# Designing a nanobody against an Iodobacter MmcQ/YjbR protein

This site on the MmcQ/YjbR family DNA-binding protein from Iodobacter is a mostly helical surface where hydrophobic side chains lie among charged ones. A binder has to cover the former without stripping water from charges it cannot pair.

Target sequence: MDIEATKNYCRSLAGASEKVFAAPANIHVFYVGDKQFAWFKTSQPEQGRLSIRSAAERFLELTDQEGIKPARYMQRFHWISISDLTSKESGFIRMLIDESYQKAFSNLTKKTQKNIKPVNS

Starting nanobody (VHH): QVQLQESGGGLVQAGGSLRLSCAASERISSLNYMGWFRQGPGKEREFAAAINGFIGSTYYADSVKGRFTISRDNDKNTVYLQMNSLKPDDTAVYYCAAVKKLDLYKGFTPSGFNYWGQGTQVTVSS

This is the structural model for those sequences.
């Protein structure tokens, strides 16, 4: 999936916001409420690498795929990193982002969840 | 457990439109995905469209992109398939399907879905 198209998809999700963190972090972060659901690396090496949440039961099967690894410093939280988005099917990448967003959303307070009304819920 | 009932099939001329409905016995937001598969004469059942039950994001087979639209009405526990610009090749039995937790390795294939409707015939005449 194209990297800018992937960012646009993240941006389109209900209640999505974003912030860019410069050096030393060098990440472009997407949030729902106060919870992060996607990071894009903004610097070399691996500029454009996507990091997202995964369900604990999916973590091992996802990290077995070529180009998908545990996210650095976040393995115990079951974050994964995808180093080459362009080699992956766009539907597959969107499904992974949907799951990450849903997990982040589920960690919000009930009040915040009600204030963020997914268009199709 | 999840019961699915399709409606809206029929005969239509090429270039015409048809809307299929699928009523679910559970809330759509409790299902990981709902969607439509189709099986044409002499062909295997193939993916047409799906919708994420919680987020509402939509997915389409390349053969129907731009012509078919999947949507939902949560209050009625119903998913719709709006089919426009119909071609004779769209002639098939259309099946509503659902899954509570999609296996990402199976993806949008028949083996990835656990609950099925009875099917509704769509026939597109030239």
């Amino acid at each position: 999936m194209d990297i800018e198209a992937t960012k646009n998809y993240c941006r389109s999700l209900a209640g999505a916001s974003e912030k860019v963190f410069a050096a030393p972090a060098n990440i472009h972060v997407f949030y729902v409420g106060d919870k992060q659901f996607a990071w894009f690396k903004t610097s070399q090496p691996e500029q454009g690498r996507l990091s997202i949440r995964s369900a604990a039961e999916r973590f091992l099967e996802l990290t077995d795929q070529e180009g998908i690894k545990p996210a650095r410093y976040m393995q115990r939280f079951h974050w994964i990193s995808i180093s080459d988005l362009t080699s992956k099917e766009s539907g597959f990448i969107r499904m992974l982002i949907d799951e990450s967003y849903q997990k982040a959303f589920s960690n919000l307070t009930k009040k915040t969840q009600k204030n963020i009304k997914p268009v199709n819920s | 457990q999840v019961q699915l009932q399709e409606s809206g099939g029929g005969l239509v001329q090429a270039g015409g439109s048809l809307r299929l409905s699928c009523a679910a016995s559970e809330r759509i937001s409790s299902l990981n995905y709902m969607g439509w598969f189709r099986q044409g004469p002499g062909k295997e059942r193939e993916f047409a469209a799906a919708i994420n039950g919680f987020i509402g994001s939509t997915y389409y087979a390349d053969s129907v992109k731009g012509r078919f639209t999947i949507s939902r009405d949560n209050d009625k526990n119903t998913v719709y398939l709006q089919m426009n610009s119909l071609k004779p090749d769209d002639t098939a039995v259309y099946y509503c399907a659902a899954v509570k937790k999609l296996d990402l390795y199976k993806g949008f294939t028949p083996s990835g879905f656990n609950y099925w409707g009875q099917g509704t015939q769509v026939t597109v005449s030239s």

All structures and outcomes here are computed predictions, untested by experiment. Numbering is sequential along each chain and follows no antibody scheme. Mutations are always in the binder.

## 1. T58Q and L102V

Thr58 in CDR2 hydrogen-bonds through its backbone to target Arg94. Leu102 in CDR3 does likewise to target Arg58 and rests against Met95. The candidate gives a predicted gain and becomes the running best.

Both backbone bonds survive, Val102 leaves target Met95, and binder Ser57 gains a hydrogen bond to target Tyr9. Backbone bonding probably makes these positions tolerant, though the contacts do not clearly explain the gain.

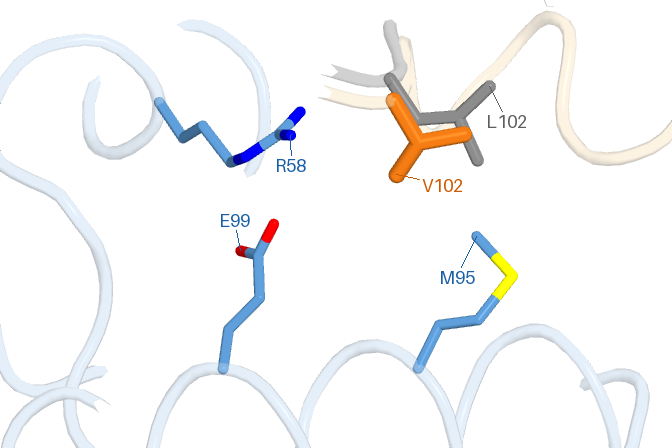
L102V, with the old side chain in gray, the new one in orange, and target Arg58, Met95 and Glu99 in blue. These views use one predicted model apiece and draw its polar contacts as dashes; the text follows the consensus of the predictions, so the two can differ.

## 2. I55T and Y105F

Ile55 in CDR2 lies against target Asp98 and Tyr101. Tyr105 in CDR3 touches target Glu61 and Gln65, hydrogen-bonding to Gln65 and the Glu61 backbone. A predicted gain follows, and both mutations are kept.

Thr55 adds a hydrogen bond to target Asp98 and contact with Leu13. Binder Phe105 gives up the hydrogen bonds but reaches target Phe92. A hydroxyl plausibly suits the carboxylate, and a plain ring the hydrophobic patch.

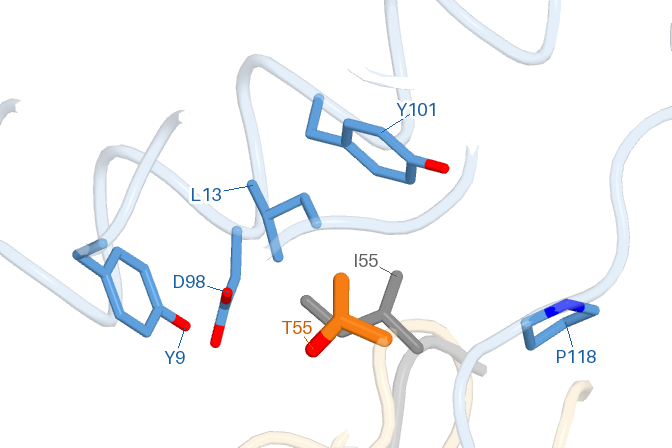
I55T beside target Leu13, Asp98 and Tyr101.

## 3. Y59I and F105Y

Tyr59 in CDR2 covers target Arg94 and Met95 and hydrogen-bonds to Asp98. Binder Phe105 meets target Glu61, Gln65 and Phe92. The result is a large predicted loss, so the running best stands.

Ile59 keeps only target Arg94, and Tyr105 only target Glu61. Isoleucine cannot replace the bond to the carboxylate, and the restored hydroxyl at 105 may shift that ring.

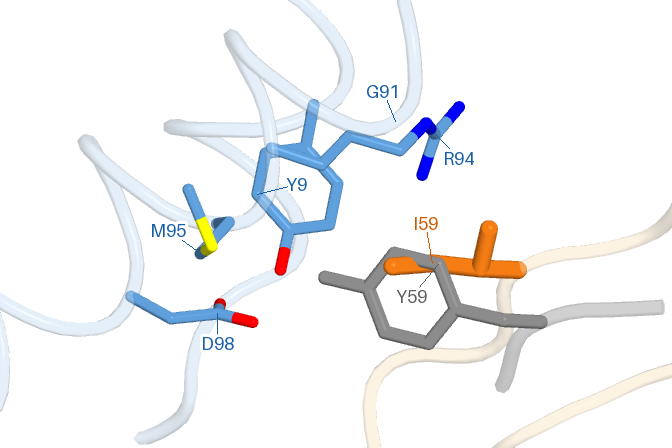
Y59I near target Arg94, Met95 and Asp98.

## 4. F105G and G107L

Binder Phe105 sits against target Glu61, Gln65 and Phe92, while Gly107 in CDR3 only grazes target Met95. This pair brings a predicted loss and is dropped.

Gly105 has no lasting contact, Leu107 adds almost nothing, and binder Phe108 leaves target Met95. The missing ring is the likelier cause.

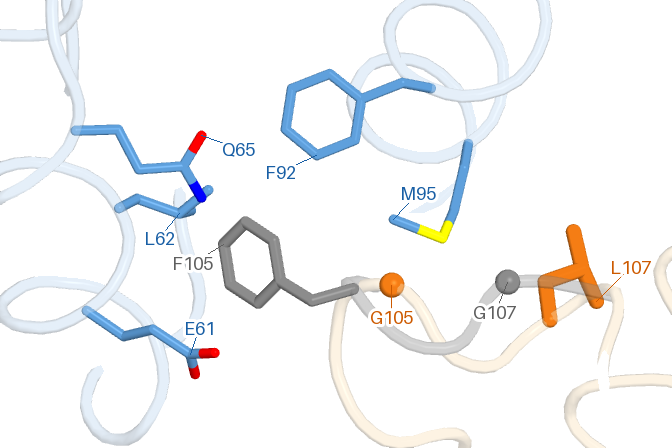
F105G and G107L with target Glu61, Gln65, Phe92 and Met95.

## 5. Y33H and F105W

Tyr33 in CDR1 touches target Met95 and hydrogen-bonds to Asp98. Binder Phe105 spans target Glu61, Gln65 and Phe92. The predicted loss is large, and neither mutation stays.

Trp105 adds contact with target Leu62 and a hydrogen bond to Glu61, but His33 only brushes target Met95. Histidine may be too short to do tyrosine's work, although a cost from the bulkier tryptophan cannot be excluded.

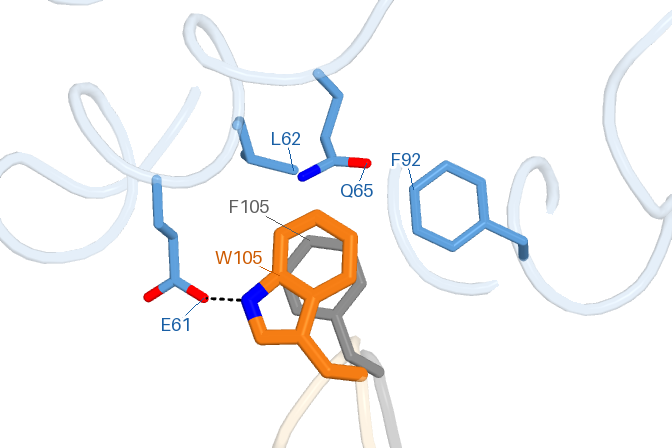
F105W among target Glu61, Leu62, Gln65 and Phe92.

## 6. Y59H and L104V

Binder Tyr59 contacts target Arg94, Met95 and Asp98. Leu104 in CDR3 nestles among target Arg58, Leu62, Phe92 and Met95. With a predicted gain, this candidate becomes the running best.

His59 hydrogen-bonds to target Arg94 and Asp98 and touches Tyr9. Val104 trades target Leu62 for Leu96, while binder Phe105 picks up target Leu62 and binder Phe108 reaches target Gly91. Histidine can both donate and accept hydrogen bonds, which may suit the opposite charges, and the compact valine may let neighbouring rings settle.

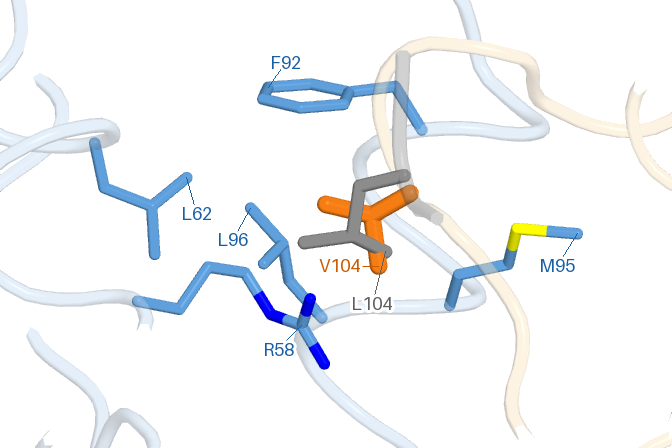
L104V among target Arg58, Leu62, Phe92, Met95 and Leu96.

## 7. Y33F and F105G

Binder Tyr33 bonds to target Asp98 and touches Met95. Binder Phe105 now covers target Glu61, Leu62, Gln65 and Phe92. A large predicted loss rules the pair out.

No reliable binding arrangement emerges, so new contacts cannot be read. Removing a hydroxyl and a whole ring together probably weakens the hold of both loops.

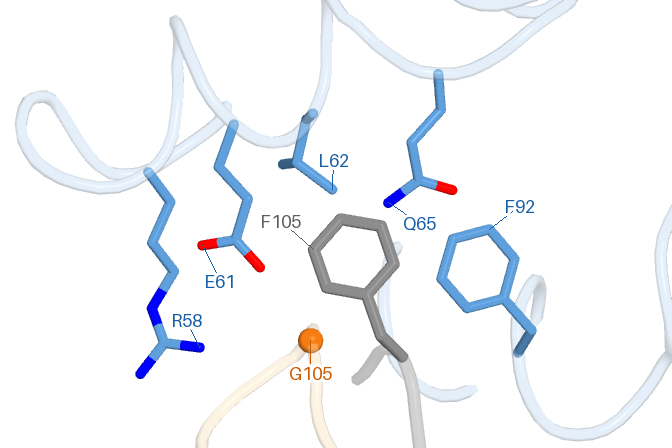
F105G beside target Glu61, Leu62, Gln65 and Phe92.

## 8. F54M and K101Y

Phe54 in CDR2 leans on the target's Gln102 and Phe105. Lys101 in CDR3 forms a salt bridge with target Glu57. The candidate suffers a large predicted loss and is set aside.

Met54 loses the target's Phe105, though it gains a backbone hydrogen bond to target Lys117. Binder Tyr101 finds no stable partner. Losing the aromatic pairing, the charge pairing or both could account for the result.

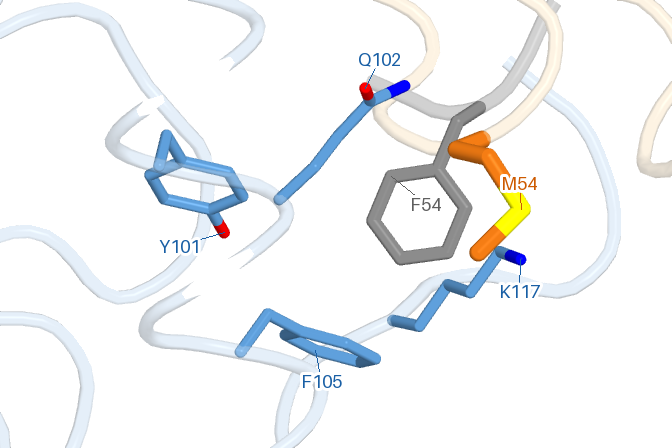
F54M near target Tyr101, Gln102, Phe105 and Lys117.

## 9. F105M and F108P

Binder Phe105 lies across target Glu61, Leu62, Gln65 and Phe92, and Phe108 in CDR3 covers target Gly91 and Met95. Replacing them causes a large predicted loss, leaving the running best unchanged.

Met105 misses target Phe92, Pro108 misses target Gly91, and binder Ser57 and His59 lose hydrogen bonds. Flat rings seem to cover this surface better, and proline may also distort the loop.

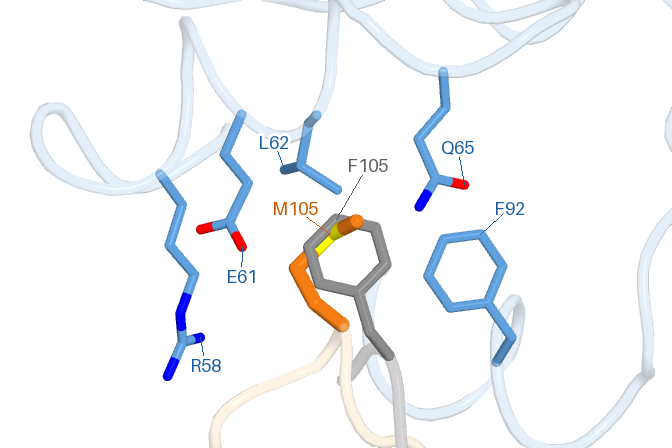
F105M with target Glu61, Leu62, Gln65 and Phe92.

## 10. V104T and F108W

Binder Val104 sits among target Arg58, Phe92, Met95 and Leu96, with binder Phe108 over target Gly91 and Met95. The mutations are discarded after a large predicted loss.

Most contacts persist: Thr104 loses target Arg58, which gains a salt bridge with binder Asp103. The contacts explain little, but a hydroxyl in hydrophobic surroundings or an oversized ring could be costly.

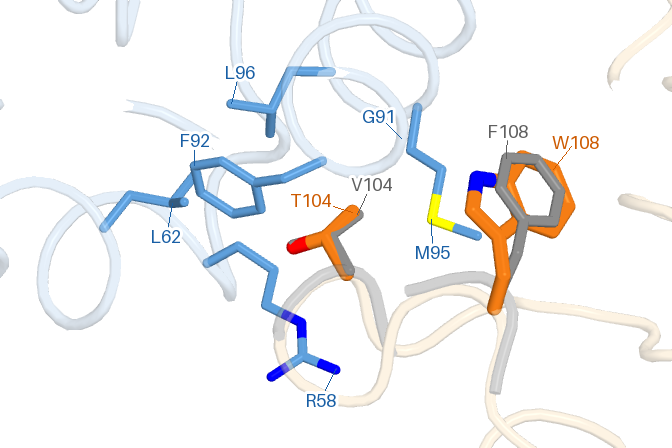
V104T and F108W with target Arg58, Gly91, Phe92, Met95 and Leu96.

## 11. K101L and F108I

Binder Lys101 pairs with target Glu57, and binder Phe108 rests on target Gly91 and Met95. The outcome is a large predicted loss, and neither mutation is retained.

Leu101 cannot form the salt bridge and merely skims target Arg58. Ile108 keeps only target Met95, and binder Phe105 slips off target Phe92. Aliphatic side chains apparently substitute poorly for the charge, the ring or both.

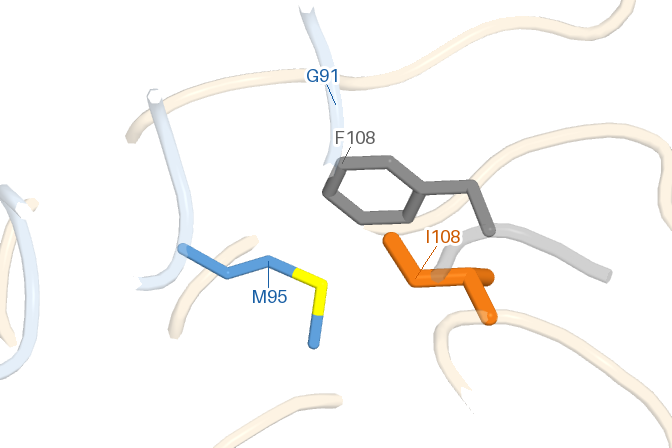
F108I beside target Gly91 and Met95.

## 12. Y33N and V104W

Binder Tyr33 engages target Met95 and Asp98, while binder Val104 meets target Arg58, Phe92, Met95 and Leu96. This candidate is rejected with a large predicted loss.

The nanobody cannot be placed with confidence. Tryptophan may crowd valine's space, and asparagine probably lacks tyrosine's reach.

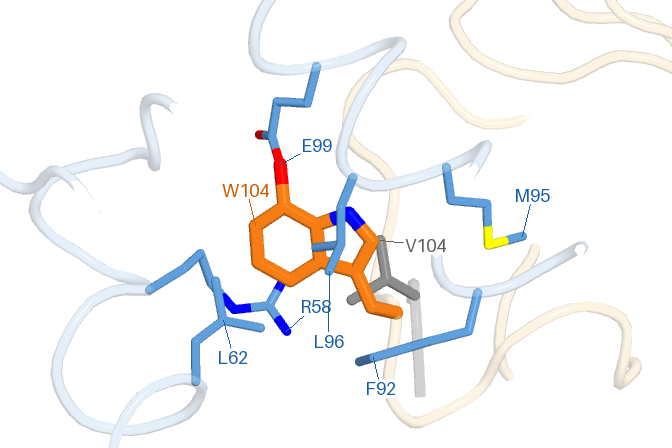
V104W among target Arg58, Phe92, Met95 and Leu96.

## 13. H59V and V104Y

Binder His59 bonds to target Arg94 and Asp98 and touches Tyr9. Binder Val104 occupies the patch around target Phe92 and Leu96. Together the mutations produce a large predicted loss and are dropped.

Val59 retains only a glancing contact with target Arg94, and binder Ser57 loses its bond to target Asp98. Tyr104 extends to target Leu62 and Glu99. The broken polar network is a likely cause, though tyrosine's wider reach could also mean crowding.

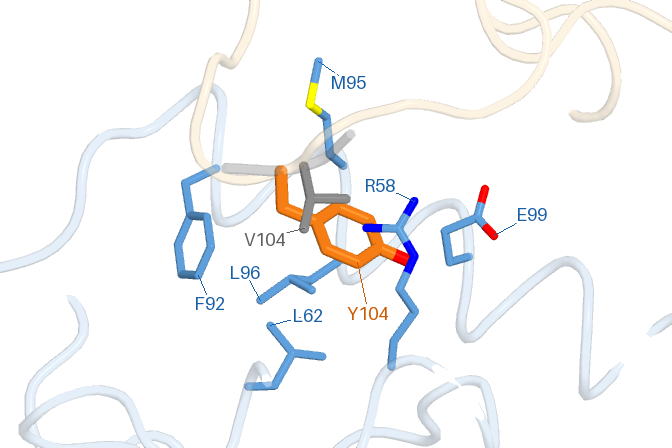
V104Y with target Leu62, Phe92, Met95, Leu96 and Glu99.

## 14. S57L and H59P

In CDR2, Ser57 hydrogen-bonds to target Tyr9 and Asp98, and His59 to target Arg94 and Asp98. A large predicted loss results, and the running best holds.

The modelled complex is too uncertain to interpret. Neither new side chain can hydrogen-bond, so the network around target Asp98 probably unravels.

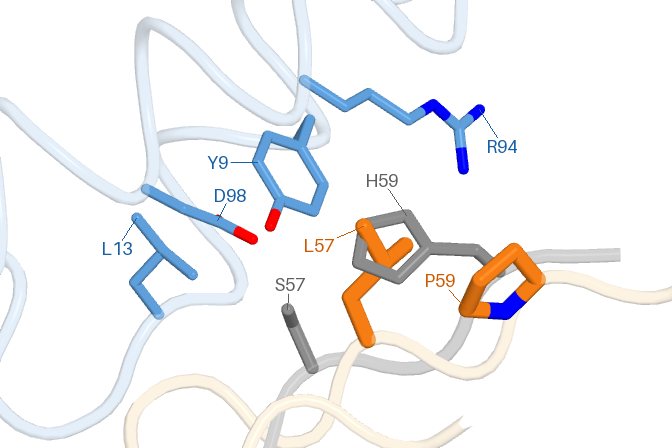
S57L and H59P near target Tyr9, Leu13, Arg94 and Asp98.

## 15. N52T and F108M

Asn52 in CDR2 hydrogen-bonds to target Asp98, and binder Phe108 lies over target Gly91 and Met95. The pair shows a large predicted loss and is not carried forward.

Thr52 hardly reaches target Asp98, which also loses its bond from binder Ser57. Met108 keeps target Met95 but not Gly91. Both poorer hydrogen bonding and reduced coverage may contribute.

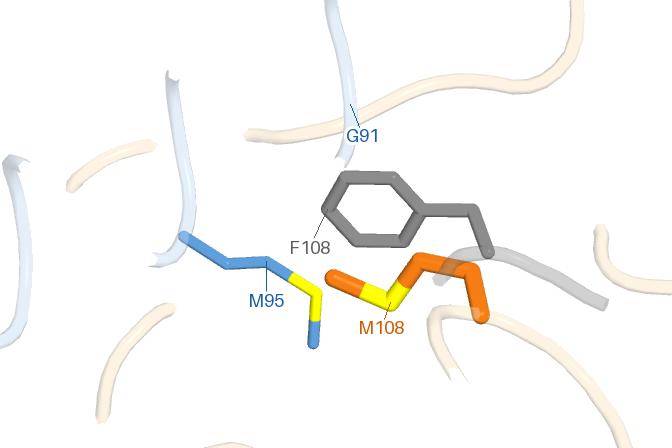
F108M beside target Gly91 and Met95.

## 16. Y33K and F54S

Binder Tyr33 contacts target Met95 and Asp98, and binder Phe54 meets the target's Gln102 and Phe105. Here the predicted loss is large, so the running best remains.

No dependable placement is found. Removing both rings probably sacrifices hydrophobic contact that a flexible lysine and a small serine cannot restore.

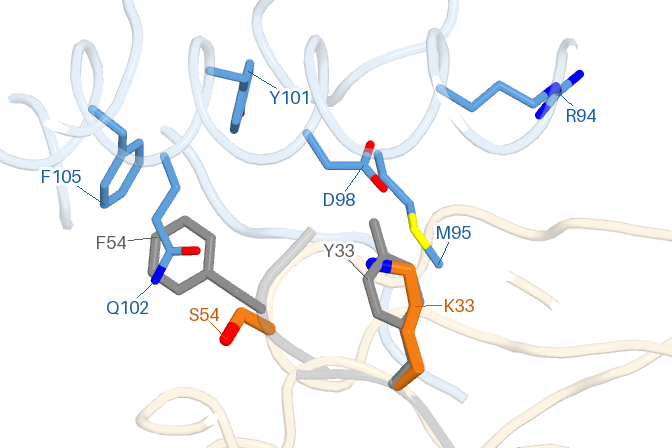
F54S and Y33K, laid onto the earlier design's pose, with target Met95, Asp98, Gln102 and Phe105.

## The overall best design

Candidate 6 is the overall best, a large predicted gain over the start with a confidently modelled interface. It carries I55T, T58Q, Y59H, L102V, L104V and Y105F.

Final sequence: QVQLQESGGGLVQAGGSLRLSCAASERISSLNYMGWFRQGPGKEREFAAAINGFTGSQHYADSVKGRFTISRDNDKNTVYLQMNSLKPDDTAVYYCAAVKKVDVFKGFTPSGFNYWGQGTQVTVSS

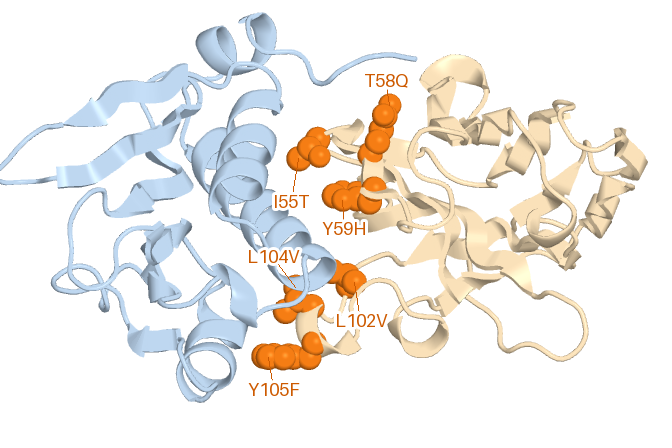
The final complex, with the target in pale blue, the binder in pale orange and side chains that differ from the start as orange spheres.

## What this target wants from a binder

Mutations come in pairs throughout, so preferences at single positions are inferred. Around target Asp98, the predictions favor hydrogen-bonding side chains: binder Tyr33, Asn52, Ser57 and His59, the last also bonding to target Arg94. Nearby, they favor an aromatic binder Phe54 against the target's Phe105 and a small polar Thr55 against the target's Tyr101.

In CDR3, they favor a compact hydrophobic Val104 against target Phe92, Met95 and Leu96, flanked by phenylalanines at binder positions 105 and 108, with a positive Lys101 facing target Glu57. Binder positions 58 and 102 appear more tolerant.

The predictions argue against nonpolar replacements at binder positions 57 and 59, bulky aromatic or polar residues at 104, a neutral residue at 101, and swapping out the rings of Tyr33, Phe54, Phe105 or Phe108 in the binder.